# Fitting a minibinder to Ribonuclease VapC

How can a small protein grip a surface that is both charged and greasy? This site on Ribonuclease VapC, from Alphaproteobacteria, mixes lysines and arginines with nonpolar side chains, mostly on helices. A binder has to cover the hydrocarbon without cutting those charges off from water or a polar partner.

Target sequence: MKYLLDTNVLKELSRPKPHDNAKAWLSKVDDLDLAISVISVREITKGIEKKRKTDELVADRLAAAAQQIFTAYEGRIIPVDQKVATVWGGHLGRGDKNIDDVGLAATAQVHGLLVVTRNEEDFVGRGVAVLNPFKTPAKLITPA

Starting binder, 76 residues: MTEEEKKELEEIKKELAEEFPDIFVFNEDKTLRMRENLDPEEAEEAEQIIEMSESAGVEEFVKAFQFFLLYKYLSN

Backbone model:
């Protein structure tokens, strides 16, 4: 595993017609090098259950799509263990306020992964390498 | 394609057009068409979905529809 996808990249790569640059990047990587966080599982699940309050049929369709994603990443969905939680809590305690982005960065730090995101500024300065595959060429930012 | 699969495909096309009336139209001839004046990226995705509605099996089209929903409703 080399790459930790943020939730938005995960959803983009699953679209019927992904962004051309993201699709081109994906064609160069081994599927087994892609990982996601349980934080993304929580975000997707939260969104589905919010939608269920207003439209149960659509929520069921969303849940089916989500399950296919989670099945495809089986064995590559990284939990928040004690090591990750310690790094995560440390960043939050020092005043970083974006809870989920910090959690993703902490996961990447512990596991030596590169964060893949469309919004590299959300992760720069959090001690992780960041890749934006939507740029031409794909924009890599080394840890600062 | 079986008659049962054709009927299921028609129902999913109709569901797609009902859920996204600003993007798709379900025609009397049981086909999908996209609305005019979509932005270029939205039009490209709509065209891909319409092509799949005519060429893919039911399972593949249901999957495309479900992932399109996931992107549209969980991207914000």
């Amino acid at each position: 595993m080399k790459y930790l996808l943020d939730t938005n990249v995960l959803k983009e790569l699953s679209r019927p017609k992904p962004h051309d640059n993201a699709k081109a990047w994906l064609s160069k990587v081994d599927d087994l090098d892609l990982a996601i966080s349980v934080i993304s599982v929580r975000e997707i699940t939260k969104g589905i259950e919010k939608k269920r309050k207003t439209d149960e049929l659509v929520a069921d369709r969303l849940a089916a799509a989500a399950q296919q994603i989670f099945t495809a990443y089986e064995g590559r969905i990284i939990p928040v263990d004690q090591k990750v939680a310690t790094v995560w809590g440390g960043h939050l305690g020092r005043g970083d306020k974006n809870i989920d982005d910090v959690g993703l960065a902490a996961t990447a730090q512990v596991h030596g992964l590169l964060v893949v995101t469309r919004n590299e500024e959300d992760f720069v300065g959090r001690g992780v390498a960041v890749l934006n595959p939507f740029k031409t060429p794909a924009k890599l930012i080394t840890p600062a | 394609m079986t008659e049962e699969e054709k009927k299921e495909l028609e129902e999913i096309k109709k569901e797609l057009a009902e859920e996204f009336p600003d993007i798709f139209v379900f025609n009397e001839d049981k086909t999908l068409r996209m609305r005019e004046n979509l932005d270029p990226e939205e039009a490209e995705e709509a065209e891909q979905i319409i092509e799949m509605s005519e060429s893919a099996g039911v399972e593949e089209f249901v999957k495309a529809f479900q992932f399109f929903l996931l992107y549209k409703y969980l991207s914000n």

Every structure and binding outcome described here is computed rather than measured. Each round makes substitutions in the parent, the best design so far, and is compared with it.

## Round 1: F68->Y/L70->K/L74->G

What happens when helix 3 gains a hydroxyl and a charge, and the tail after it gains a glycine?

Prediction: Affinity falls sharply, and no reliable complex emerges. In the parent, F68 lies against target P16, L70 against target K11 and A65, and L74 against target G47. Lysine beside K11 may be repelled, and glycine offers nothing to pack, but these effects cannot be separated.

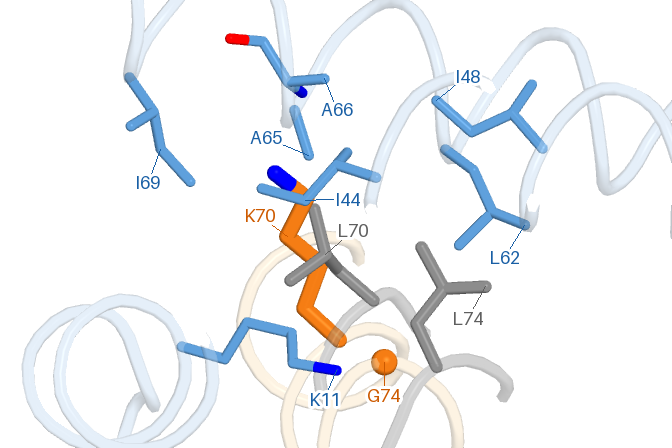
L70->K/L74->G laid onto the parent's pose near target K11, I44 and A65, with old side chains gray, new ones orange and target residues blue. These views use one predicted model apiece and draw its polar contacts as dashes; the text counts only contacts that most of the models share.

## Round 2: M52->E/A64->K/F67->S

How does the binder fare with more polar residues in helices 2 and 3?

Prediction: Affinity drops steeply, leaving the pose uncertain. M52 has no steady target contact and A64 only grazes target P16, whereas F67 covers target S14, A65, Q68 and I69. Serine is probably too small and polar for that patch, though the other substitutions may contribute.

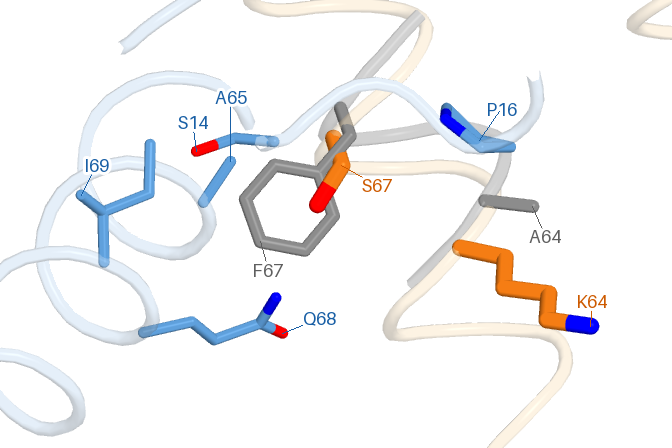
F67->S/A64->K beside target S14, P16, A65, Q68 and I69.

## Round 3: E45->V/K63->N/L70->M

Can the binder trade two charges for neutral residues and a leucine for methionine?

Prediction: Affinity falls a long way, with no dependable docking. Valine cannot keep the salt bridge from E45, in helix 2, to target R15, a plausible cost. Packing of K63 on target Q68 and of L70 on target K11 and A65 is also at stake.

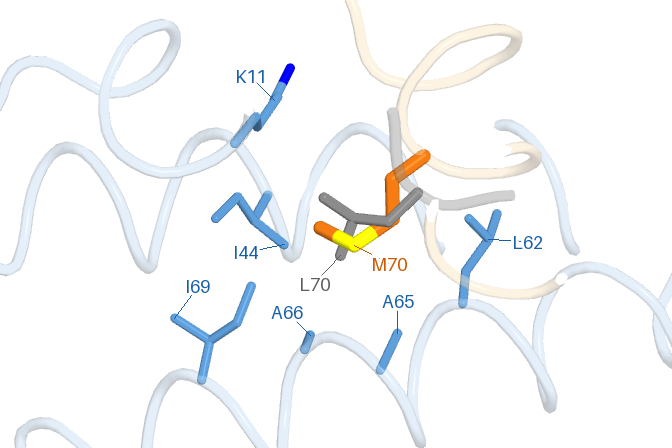
L70->M among target K11, I44, L62, A65, A66 and I69.

## Round 4: Q48->W/K63->L/F65->D

What follows from tryptophan in helix 2, with leucine and aspartate in helix 3?

Prediction: A large fall in affinity follows, and the binder finds no convincing placement. Q48 only brushes target P16 and K17, while K63 rests on target Q68 and F65 on target R61. Aspartate complements arginine's charge but lacks a ring's packing surface, one possible reason among several.

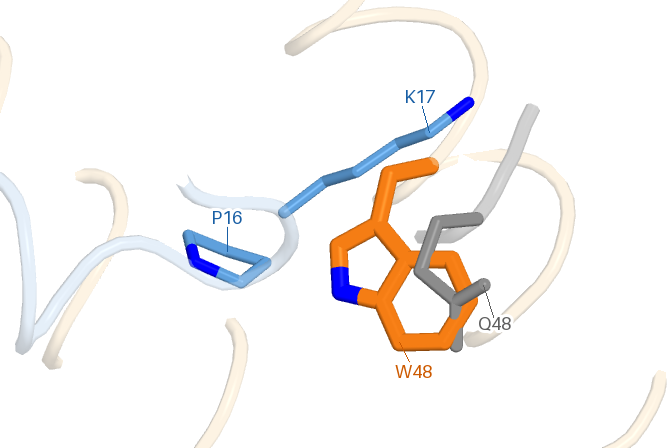
Q48->W next to target P16 and K17.

## Round 5: L74->I

Does moving a side-chain branch in the tail matter?

Prediction: Affinity rises, and this design becomes the parent. Like leucine, I74 makes a backbone hydrogen bond to target K11 and packs on target G47, but it also reaches target I44, I48, L62 and the body of K11. Binder Y71 gains packing on K11 too. Branching nearer the backbone apparently suits this nonpolar hollow.

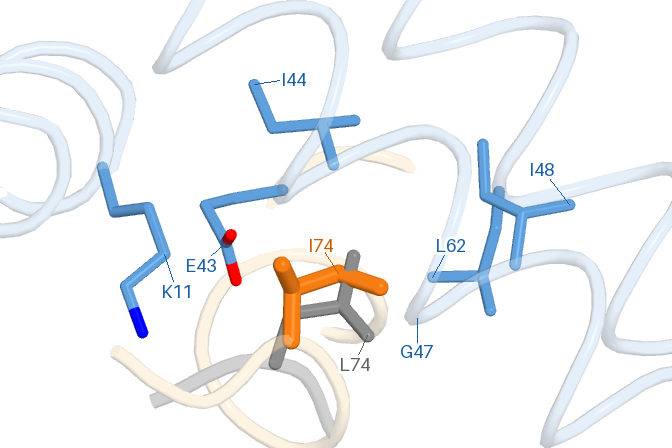
L74->I with target K11, I44, G47, I48 and L62.

## Round 6: I49->V/V62->Q/N76->G

What comes of trimming helix 2 and the last residue while adding an amide to helix 3?

Prediction: Affinity falls heavily, and no trustworthy pose remains. I49 packs on target P16, which valine may reach less well. V62 only skims target R61, and N76 target N8, K11 and E43. These modest contacts do not readily explain so large a loss.

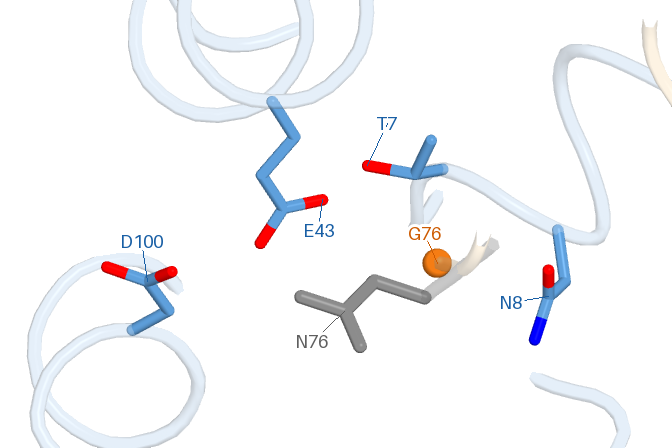
N76->G near target T7, N8, E43 and D100.

## Round 7: E19->D/F65->H/F68->W

How do a shorter acid in helix 1 and different rings in helix 3 perform?

Prediction: Affinity is far lower, with the complex unresolved. The parent's E19 forms a salt bridge with target K51, while F65 and F68 lie on target R61 and P16. Chemically related replacements still alter reach and shape, and any of these could spoil the fit.

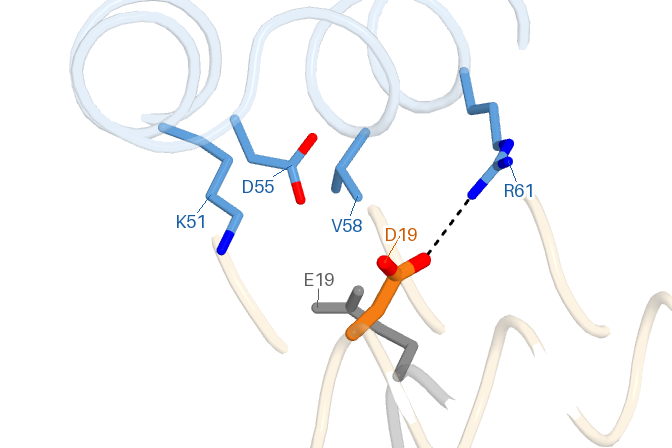
E19->D beside target K51, D55, V58 and R61.

## Round 8: E45->D/A64->T/S75->E

What about a shorter acid in helix 2, threonine in helix 3 and glutamate in the tail?

Prediction: Affinity rises, and all three substitutions are carried forward. D45 keeps the salt bridge to target R15, packs on target P16 and hydrogen-bonds to the backbone of target K17. Binder Q48 now packs on P16, though Y71 loses its hydrogen bond to R15. With T64 making no steady contact and E75 only grazing target K11, a closer fit at D45 is the likeliest explanation, although it is not tested alone.

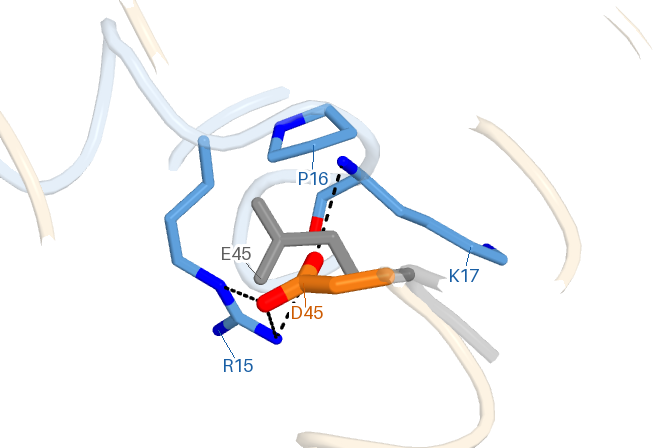
E45->D at target R15, P16 and K17.

## Round 9: F61->L/F65->Y/Q66->E

How does helix 3 respond to losing a ring and gaining a hydroxyl and an acid?

Prediction: Affinity falls sharply, without a credible binding pose. In the parent, F65 and Q66 pack on target R61, and Q66 hydrogen-bonds to target Q68. F61 has no steady target contact but might support the binder's fold. This round cannot single out a cause.

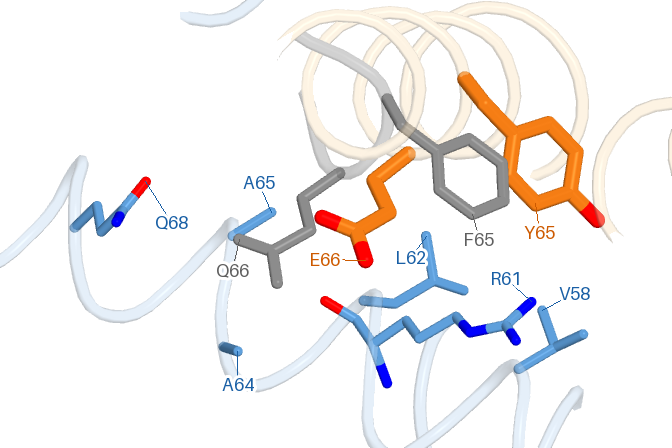
Q66->E/F65->Y near target V58, R61, A65 and Q68.

## Round 10: D45->Y/F67->Y/N76->D

What do tyrosines in helices 2 and 3 and a terminal aspartate bring?

Prediction: They bring a steep fall in affinity. Y67 and D76 form new hydrogen bonds to target Q68 and N8, respectively. Y45, however, merely packs on target R15, giving up the salt bridge and the bond to target K17, while binder Q48 and I49 leave target P16. Losing hold of this loop seems to outweigh the new bonds.

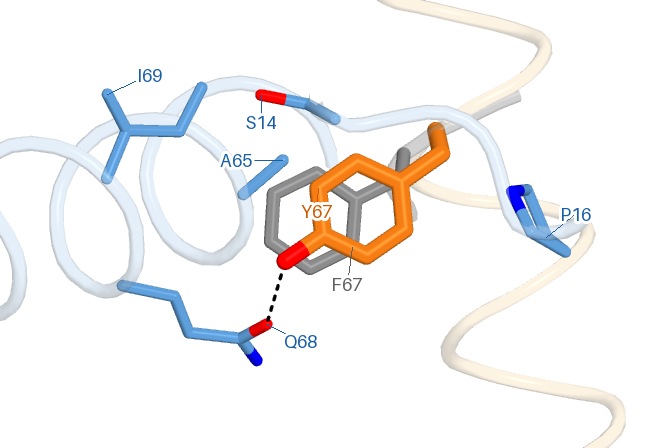
F67->Y against target S14, P16, A65, Q68 and I69.

## Round 11: Q66->E

What does this helix 3 glutamate do on its own?

Prediction: Affinity stays about level, and the parent is kept. E66 still packs on target R61 and trades glutamine's hydrogen bond to target Q68 for a salt bridge with R61, apparently an even exchange. The loss in round 9 therefore probably involves the other substitutions.

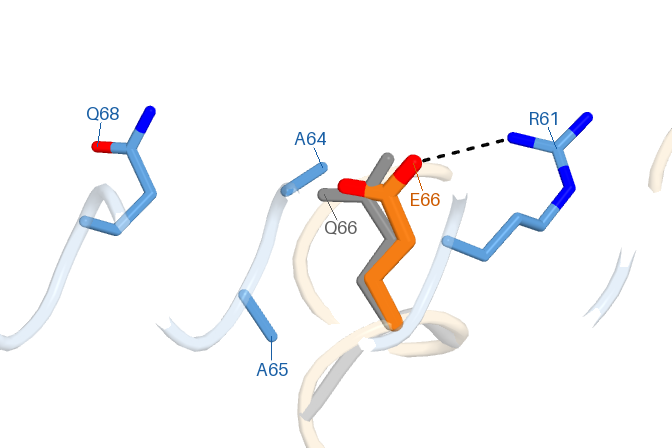
Q66->E beside target R61, A64, A65 and Q68.

## Round 12: E15->R/D45->S/Y73->L

Can the binder take a charge reversal in helix 1 and smaller residues in helices 2 and 3?

Prediction: Affinity plunges, and the docking is unreliable. The substitutions remove the acids that pair with target R61 (E15) and R15 (D45), along with the Y73 ring that covers target K51, V58 and L62. An arginine facing R61 could add repulsion.

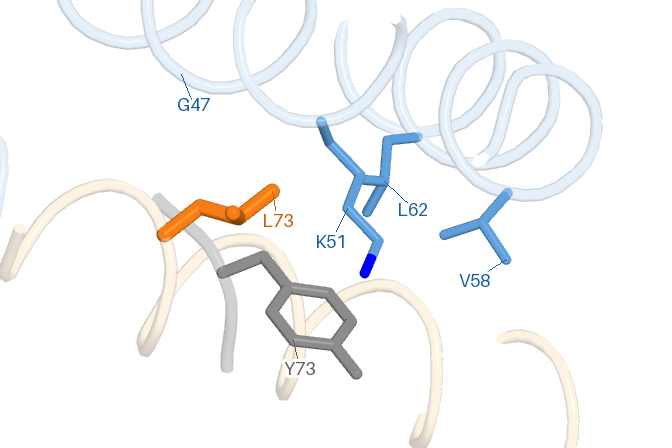
Y73->L near target G47, K51, V58 and L62.

## Round 13: E19->K

What if this helix 1 charge alone is reversed?

Prediction: The result is a large fall in affinity. E19 pairs with target K51 but sits near the like-charged target D55. K19 pairs with D55 instead and still packs on target V58, yet binder L69 loses contact with target V58 and L62. Fixing a local charge mismatch may thus disturb more valuable packing.

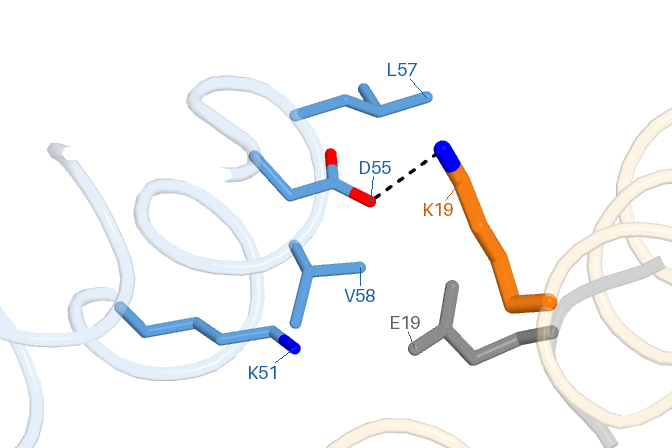
E19->K among target K51, D55, L57 and V58.

## Round 14: D45->Y/F65->D/L69->I

How does tyrosine in helix 2 combine with aspartate and isoleucine in helix 3?

Prediction: Affinity falls far below the parent's, with no settled pose. The D45 bridge to target R15 and the F65 ring on target R61 are both removed, as in earlier unfavorable combinations. L69 packs on target V58, R61 and L62, but isoleucine's own effect there is hidden.

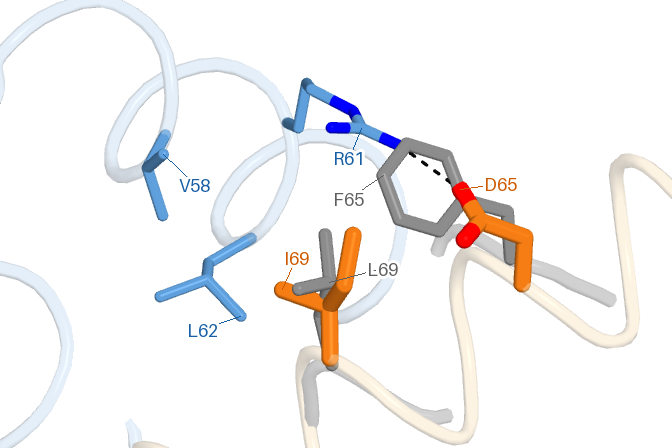
L69->I/F65->D by target V58, R61 and L62.

## Round 15: F67->L

Does this helix 3 position need an aromatic ring?

Prediction: Affinity is essentially unchanged, and the parent stays. L67 keeps packing on target S14, A65 and I69 but not Q68. Binder L70 picks up target A66 and I69, while E19 loses its bridge to target K51. Nonpolar bulk appears to matter more here than aromaticity.

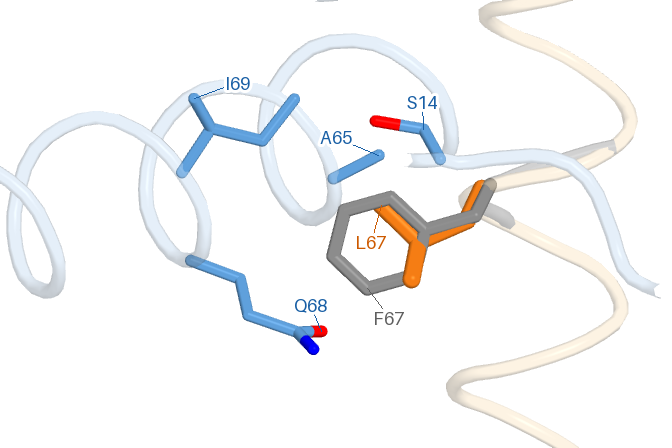
F67->L against target S14, A65, Q68 and I69.

## Round 16: Q48->I/F67->M/Y71->L

What is the effect of three aliphatic replacements across helices 2 and 3?

Prediction: Affinity falls. I48 preserves packing on target P16, but M67 no longer reaches target S14, and L71 keeps target R15 while losing K11. Binder E41 also ends up near the like-charged target E12. Thinner coverage and repulsion may both contribute.

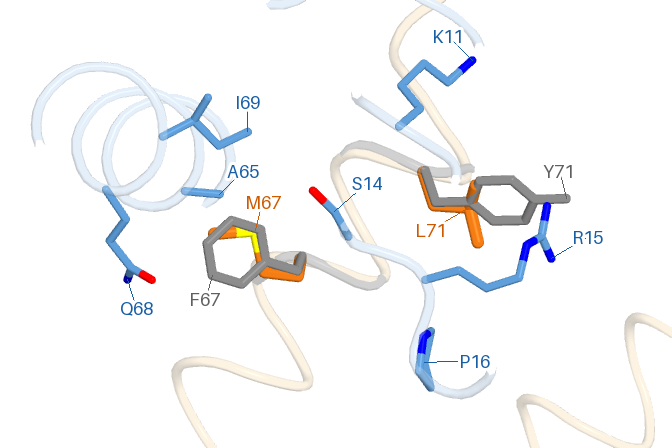
F67->M/Y71->L near target K11, S14, R15, A65 and I69.

## Round 17: V62->I/L70->F/N76->P

How do larger nonpolar residues in helix 3 and a terminal proline fare?

Prediction: Affinity rises, making this the new parent. Where L70 packs only on target A65, F70 also spans target K11, I44 and I69. P76 gains packing on target T7 and N8, while I62, like valine, hardly meets target R61. Filling more space at 70 and 76 plausibly explains the gain, though neither is isolated.

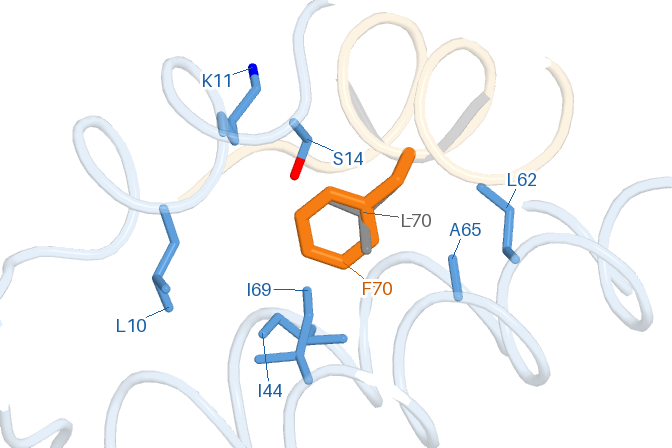
L70->F among target K11, I44, L62, A65 and I69.

## Round 18: F67->K/F68->M/E75->R

What happens with lysine and methionine in helix 3 and arginine in the tail?

Prediction: Affinity drops sharply. K67 abandons the patch around target A65 and I69 for target P16, which M68 still touches. R75 sits near the like-charged target K11, and binder E41 and D45 lose their bridges to target R15. The added positive charges probably suit neither the nonpolar patch nor its basic rim.

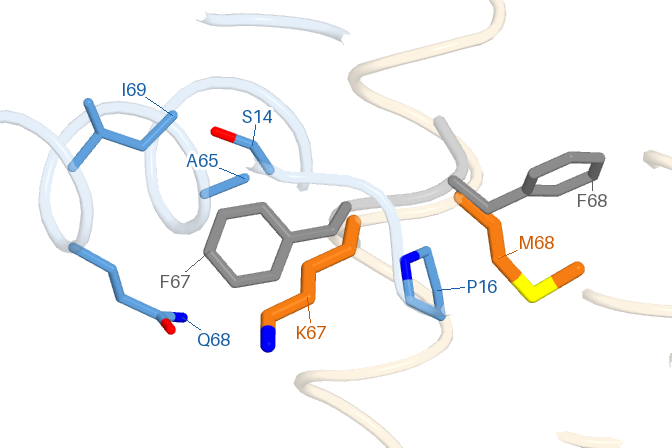
F67->K/F68->M beside target S14, P16, A65, Q68 and I69.

## The resulting design

The best design overall comes from round 17 and carries E45->D/V62->I/A64->T/L70->F/L74->I/S75->E/N76->P. Its interface is confidently modelled, and its predicted affinity is far above that of the starting binder.

Final sequence: MTEEEKKELEEIKKELAEEFPDIFVFNEDKTLRMRENLDPEEAEDAEQIIEMSESAGVEEFIKTFQFFLFYKYIEP

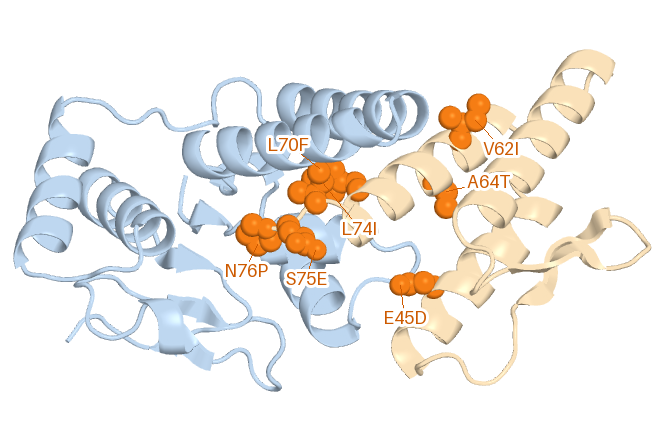
The final complex, with the target pale blue, the binder pale orange and side chains that differ from the start as orange spheres.

## What does this target want from a binder?

The predictions favor a nonpolar core on helix 3 and the tail: phenylalanine or leucine at binder 67 over target A65 and I69, phenylalanine at 70 reaching target I44, and isoleucine at 74 against target I44, G47 and L62. Binder F65, L69 and Y73 cover the stretch around target V58, R61 and L62, while F68 rests on target P16, Y71 on target K11 and R15, and P76 on target T7 and N8.

At the rim, they favor acids facing the arginines: binder E15 at target R61, and E41 and D45 at target R15. Position 66 accepts glutamine or glutamate.

They disfavor lysine at binder 19 and, on the less certain evidence of combined substitutions, small or charged residues in the core, loss of the acid at 45, and positive charges near target K11 or R61. A new hydrogen bond or salt bridge is not enough to raise predicted affinity if the surrounding packing suffers.